A helix-borne glutamate, lying between a cluster of charged side chains and a patch of valine and leucines, was the most distinctive residue of the site. The target was an RNA polymerase sigma factor 70 region 4 type 2 domain-containing protein from Tumebacillus, possibly a single domain of it, and the binder was a 114-residue nanobody. All structures and binding effects described here came from computation, not experiment.

Target sequence: MGMVKRDIDKGRRMADVFDYGSTAALKTALRSLHKLRLSAEQGCPTAQAILIDLKTALGEYKSDEVLGRVVVTDRQKEAIVLHLIDDRSLQETAQLLGVDPTAISHRVASGLKRMMHFLQTGRAA

Starting nanobody: DVQLQESGGGLVQAGGSLRLSCAASGSISGINVRGWWRQAPGKEREFVARIDRDGSTQLADSVKGRFTISIDSAENTLALQMNRLKPEDTAVYYCFAVRWSLYWGQGTQVTVSS

Numbering ran sequentially along each chain rather than by an antibody scheme. In the starting model that glutamate, target E78, formed a salt bridge with binder R50 and touched binder V33 and V98. CDR2 also paired with target D74 and R75, CDR3 reached target D86, and the framework covered target Q95 to G98. Each mutant was built on, and compared with, the best design so far, called the working design.

## Mutant 1: S29F

Predicted affinity for the S29F variant went down. Neither the serine nor the phenylalanine at this CDR1 position kept a consistent hold on the target, so the contacts did not explain the loss. The edit was dropped.

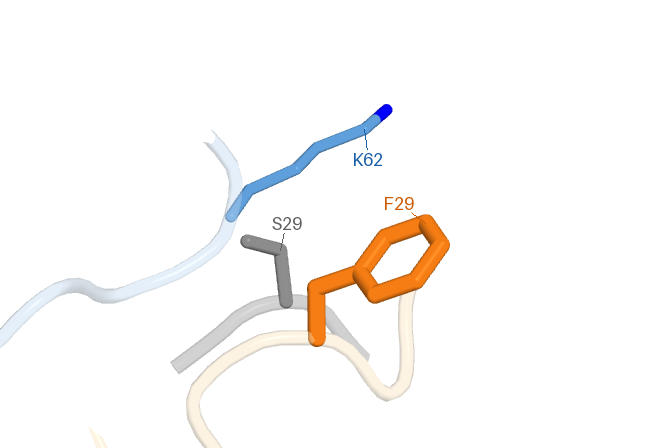
S29F near target K62, with the old side chain gray, the new one orange and target residues blue. Here and below, any dashes link polar atoms that lie close in one sampled model; the discussion ignores those that don't recur across predictions.

## Mutant 2: L102Y

For L102Y, the computed call was greatly weakened binding. In CDR3, L102 had rested against target L82 and made a backbone hydrogen bond to target D86. The mutant could not be placed reliably, perhaps because a larger ring with a polar tip did not fit the leucine's space. L102 was retained.

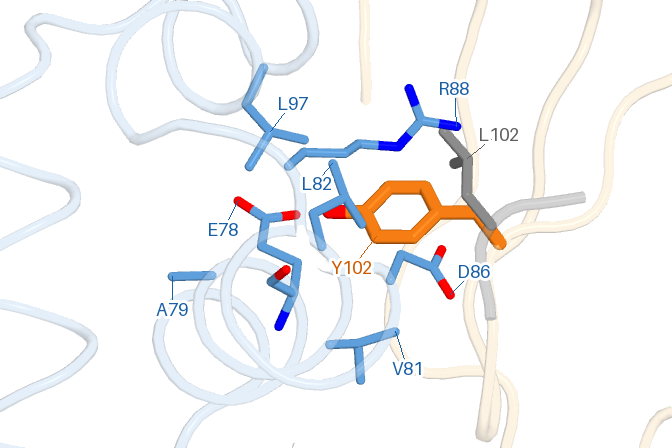
L102Y laid onto the earlier pose, near target V81, L82, D86 and R88.

## Mutant 3: S101V

Between S101V and the working design, the predicted advantage went to the working design. S101 in CDR3 had hydrogen-bonded to target D86, whereas valine, lacking a hydroxyl, only grazed target H34, V81 and I85. The backbone bond from binder L102 to D86 also disappeared. These losses apparently outweighed a new salt bridge between binder R53 and target E65.

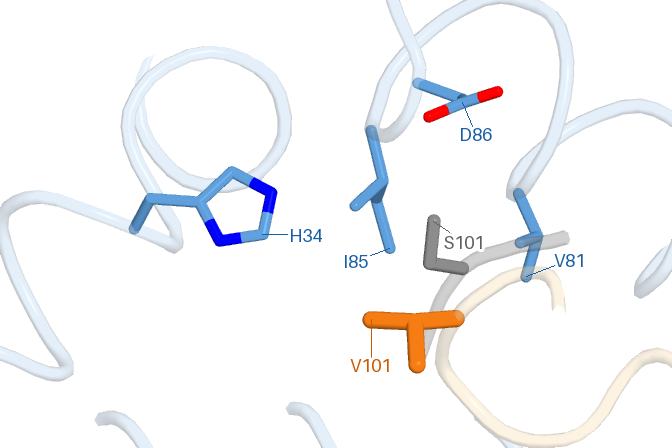
S101V with target H34, V81, I85 and D86.

## Mutant 4: D52E

According to the prediction, D52E bound the target worse than the working design. Both acids at this CDR2 position formed a salt bridge with target R75 and sat near the similarly charged target D74. The longer glutamate leaned on R75 instead of D74, suggesting that reach mattered as well as charge. D52 stayed.

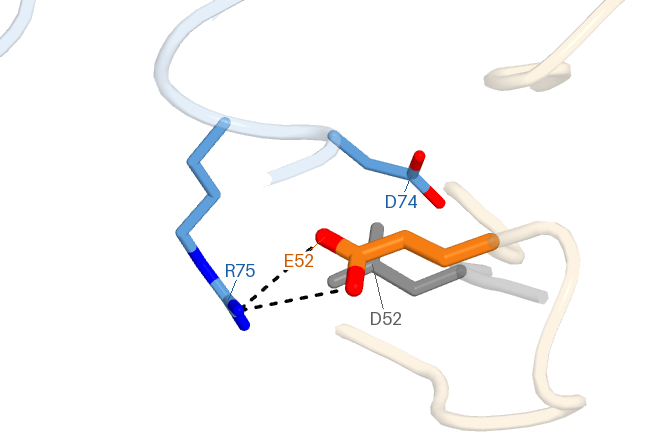
D52E with target D74 and R75.

## Mutant 5: R53E

R53E was predicted to be detrimental to binding. The CDR2 arginine had formed a salt bridge and a backbone hydrogen bond with target D74. Glutamate kept the backbone bond and paired with target K62, but placed a negative charge beside D74, a probable cost. Binder D1 also lost its salt bridge with target R37.

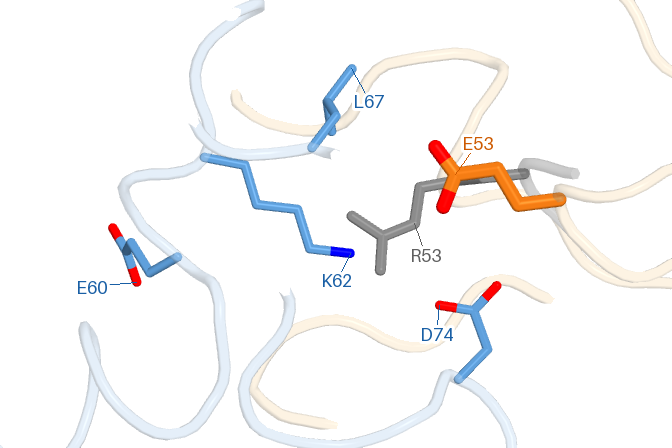
R53E with target E60, K62, L67 and D74.

## Mutant 6: R53Y

The modelled effect of R53Y on binding was a reduction. Tyrosine merely brushed target D74, keeping neither the salt bridge nor the backbone bond. Since a neutral residue and an acid had both fallen short, the positive charge seemed useful here, and R53 was kept.

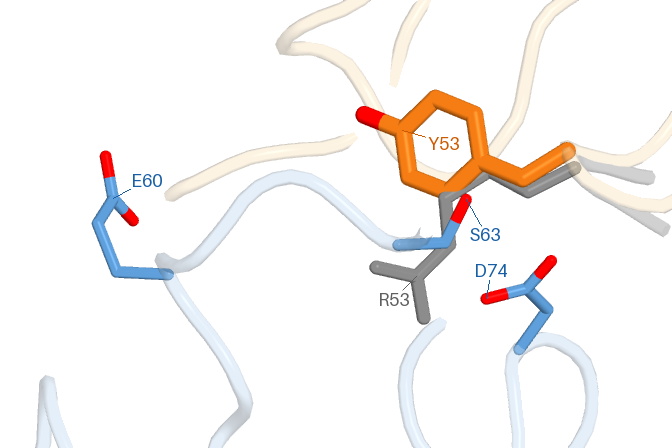
R53Y with target E60, S63 and D74.

## Mutant 7: S101Q

Predicted affinity fell with S101Q. Glutamine can donate hydrogen bonds, but it lay against target H34 instead of bonding to target D86. Binder L102 again lost its backbone bond to D86, and binder V98 lost contact with target L82. Polarity alone appeared insufficient without a short side chain, and serine remained.

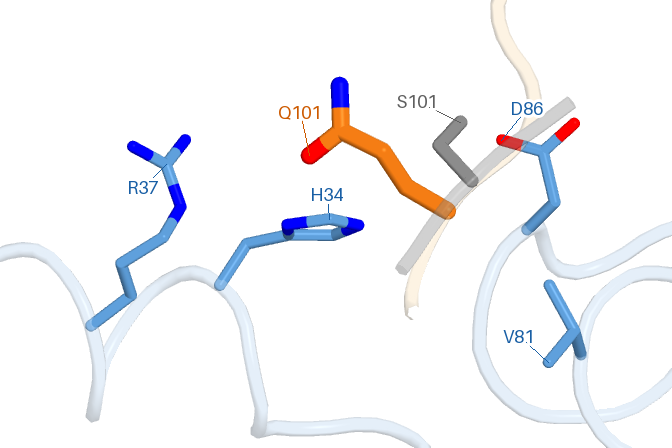
S101Q with target H34, R37, V81 and D86.

## Mutant 8: D52K

The computed call for D52K was much weaker binding, and no dependable complex emerged. Although lysine might have suited the nearby target D74, it removed the acid that paired with target R75 and added a positive charge near binder R50 and R53. Repulsion was a plausible cause. The edit was discarded.

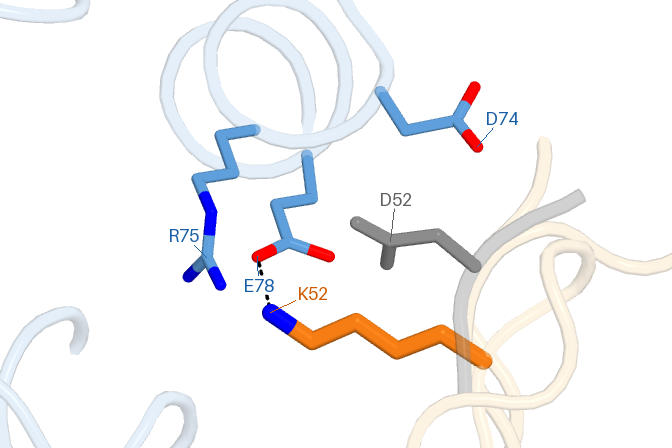
D52K with target D74, R75 and E78.

## Mutant 9: W100D

Against the working design, W100D held the predicted advantage. The CDR3 tryptophan had lain against target L33, K55 and L58, while aspartate only skimmed target E60, V81 and I85. Binder R50 gained a hydrogen bond to the backbone of target L97, and binder D52 no longer sat near target D74. Links from binder D1 to target R37 and from binder E44 to target Q95 were lost.

The aspartate's own contacts did not explain the gain; removing the bulky ring may have let the nanobody seat better. W100D was carried forward.

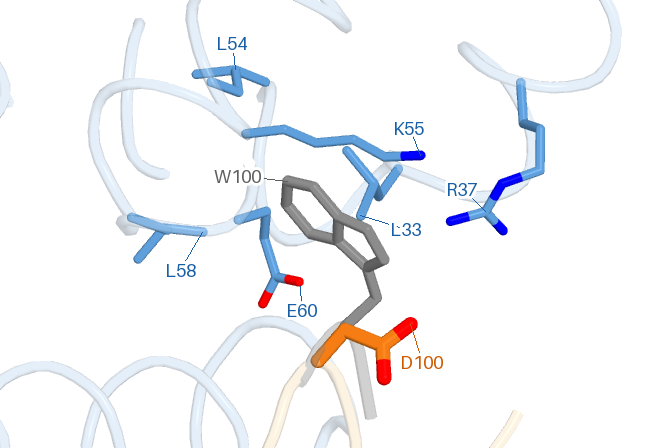
W100D with target L33, R37, K55, L58 and E60.

## Mutant 10: R50L/D52E

According to the prediction, R50L/D52E bound far worse than the working design, and its placement was uncertain. In CDR2, R50 had bridged to target E78 and bonded to the backbone of target L97, neither of which a leucine side chain could do. D52 had paired with target R75. D52E had already been unfavorable on the starting design, so the loss could not be assigned to R50L alone. Neither edit was kept.

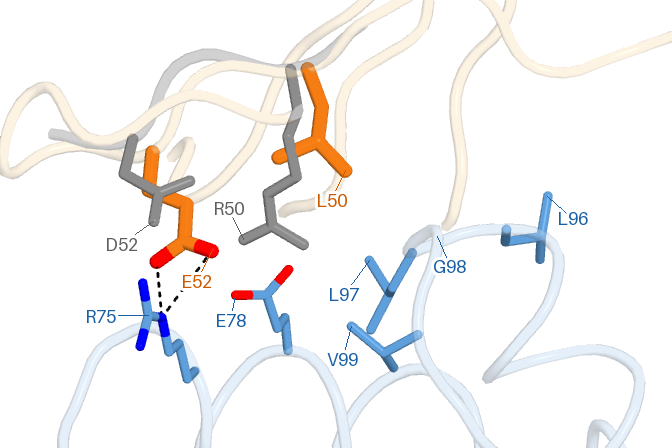
R50L/D52E with target R75, E78, L97 and G98.

## Mutant 11: N32A/S101T

N32A/S101T was predicted to be beneficial for binding. In CDR1, alanine gave up the asparagine's hydrogen bond to the backbone of target D74 but nestled against both D74 and target K77. Binder G30 regained a backbone bond to K77, although binder R50 came near the like-charged target R107.

In CDR3, threonine preserved the hydrogen bond to target D86. It resembles valine in shape but carries a hydroxyl, consistent with a need for a short donor at position 101. The contributions of the edits were not separated, and both entered the working design.

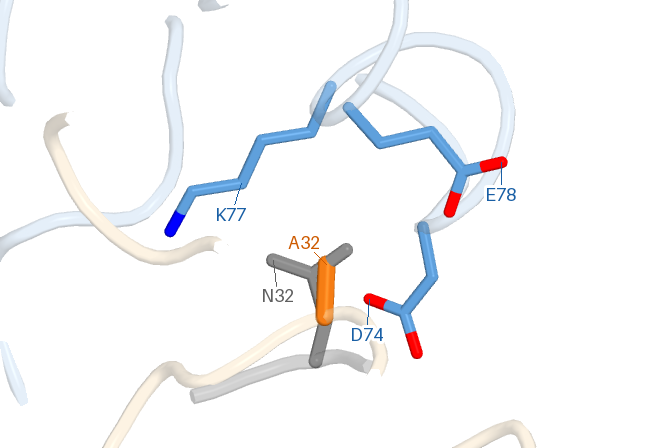
N32A with target D74, K77 and E78.

## Mutant 12: S29A/V98M

The computed effect of S29A/V98M on binding was a large reduction. Alanine lost the serine's faint contact with target K62 and E65, while methionine in CDR3 met the same target residues as valine: E78, V81 and L82. Elsewhere, binder G30, V33 and R99 lost their contacts with target K77, E78 and E60, respectively. The longer methionine may have displaced its neighbors, but neither edit was isolated. Both were dropped.

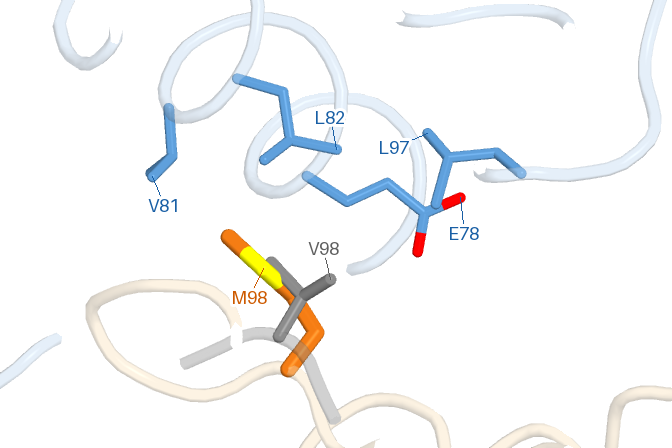
V98M with target E78, V81, L82 and L97.

## Mutant 13: R99M

Predicted affinity for R99M went down. In the working design, this CDR3 arginine formed a salt bridge with target E60; methionine made only glancing contact with target E60, K77 and V81. Binder D100 no longer lay near the like-charged E60, but that relief apparently did not repay the lost ion pair. R99 stayed.

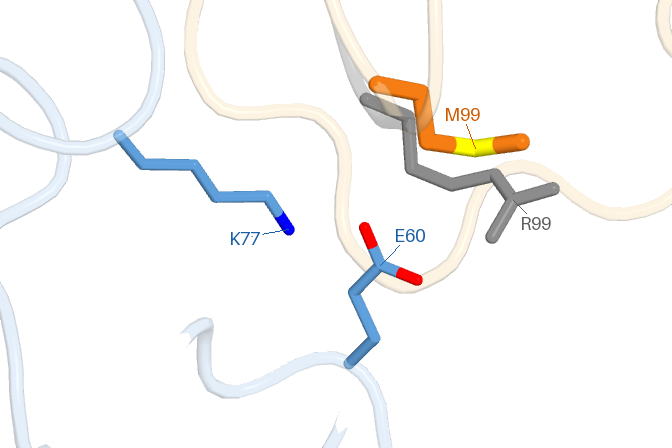
R99M with target E60 and K77.

## Mutant 14: V33I

For V33I, the computed call was sharply weakened binding. Both side chains at this CDR1 position sat against target E78, so the contacts gave no explanation. One possibility was that the space beside E78 could not accommodate even an extra carbon. Valine was retained.

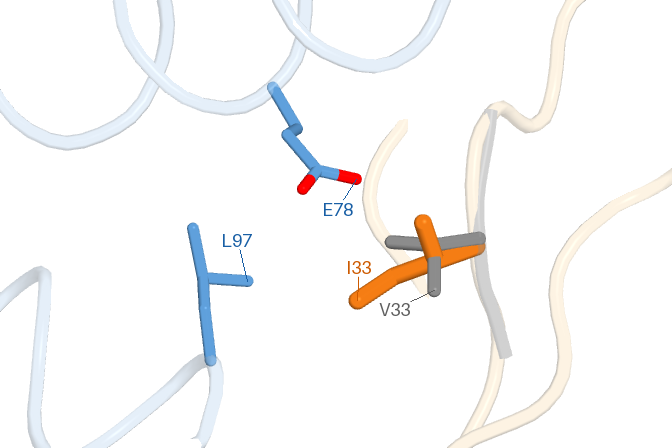
V33I with target E78 and L97.

## Mutant 15: G30D/A32H

Compared with G30D/A32H, the working design had a large predicted advantage. Aspartate lost the glycine's backbone bond to target K77 and scarcely reached target K62, while histidine touched K77 but no longer target D74. Binder R50 lost its bond to target L97, and binder R99 its salt bridge with target E60. Binder R53 regained a backbone bond to D74, and binder D52 lay near D74 instead of target E78. Added bulk may have unsettled CDR1, though either edit could have been responsible. Neither was adopted.

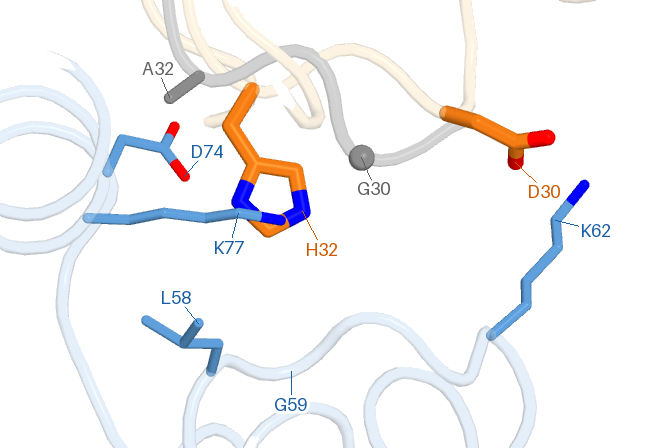
G30D/A32H with target K62, D74 and K77.

## Mutant 16: S29G

According to the prediction, S29G bound about as well as the working design. Glycine gave up the marginal contact with target K62 and E65, which suggested that the serine side chain contributed little. The working design was left unchanged.

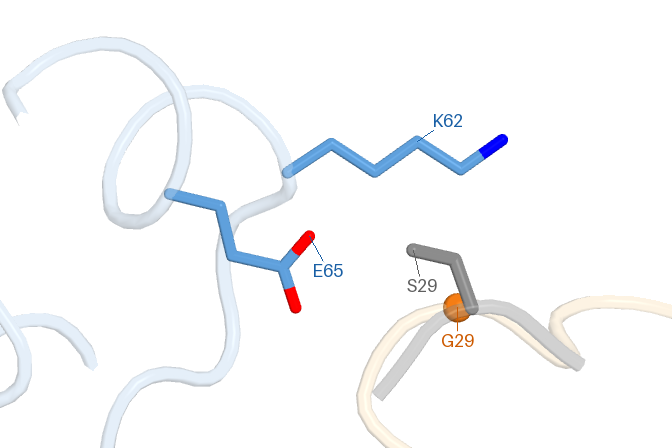
S29G with target K62 and E65.

## Mutant 17: D52E/L102Q

D52E/L102Q was predicted to be strongly detrimental to binding. Glutamine kept the backbone bond to target D86, touched target L82 and added hydrogen bonds to D86 and target R88. However, the nanobody shifted, and E52 touched target R75 without forming a salt bridge. Binder R50 lost its salt bridge with target E78, and binder R45 its backbone bond to target Q95. The new bonds seemingly could not offset this disruption, which could not be pinned on one edit. Both were set aside.

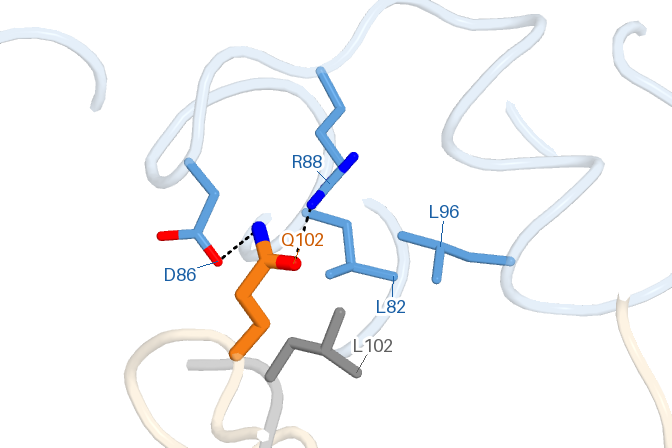
L102Q with target L82, D86, R88 and L96.

## Mutant 18: S29F

The modelled effect of S29F on binding was an improvement. Where serine had only grazed target K62 and E65, the ring lay along target E60, Y61, K62 and E65, probably covering nonpolar parts of that stretch. The same edit had found no lasting partner on the starting design, so the intervening changes had presumably brought this surface within reach. S29F was carried forward.

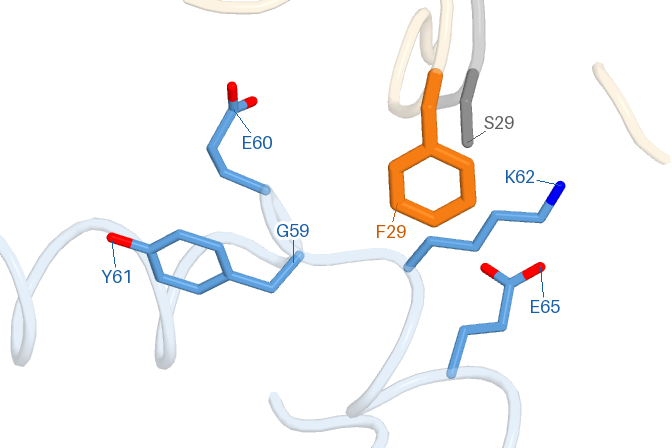
S29F with target G59, E60, Y61, K62 and E65.

## The final design and the target's preferences

The best design overall was S29F/N32A/W100D/S101T. It was predicted to bind far better than the start, with a confidently modelled interface.

Final nanobody: DVQLQESGGGLVQAGGSLRLSCAASGSIFGIAVRGWWRQAPGKEREFVARIDRDGSTQLADSVKGRFTISIDSAENTLALQMNRLKPEDTAVYYCFAVRDTLYWGQGTQVTVSS

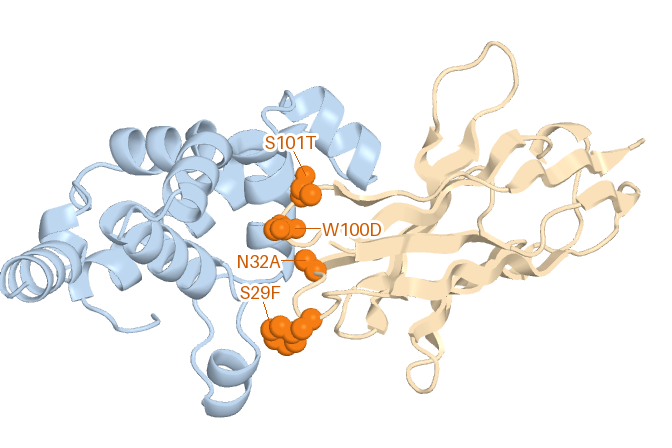
The whole final complex, with the target pale blue, the binder pale orange and side chains that differ from the start as orange spheres.

The predictions favored matched charges across the polar part of the site: binder R50 with target E78, binder D52 with target R75, binder R53 with target E65 and D74, and binder R99 with target E60. Binder D100, preferred over tryptophan, paired with target R37 in the final model.

They also favored compact residues at the center. Binder G30 and A32 met target K77, binder V33 and V98 flanked target E78, and binder L102 covered target L82. Position 101 called for a short hydroxyl side chain to bond with target D86. The framework contacts of binder W37, R45 and F47 with target Q95 to G98 persisted, although those positions were never varied.

The changes to avoid, by prediction, were lengthening or reversing the acid at binder position 52, removing the positive charge at 53 or 99, enlarging 33 or 102, and losing the hydroxyl at 101. Bulkier residues at 30, 32 and 98 and leucine at 50 were disfavored too, but only in paired edits. An added aromatic ring was favored only at position 29, and only once it could reach the target surface around Y61.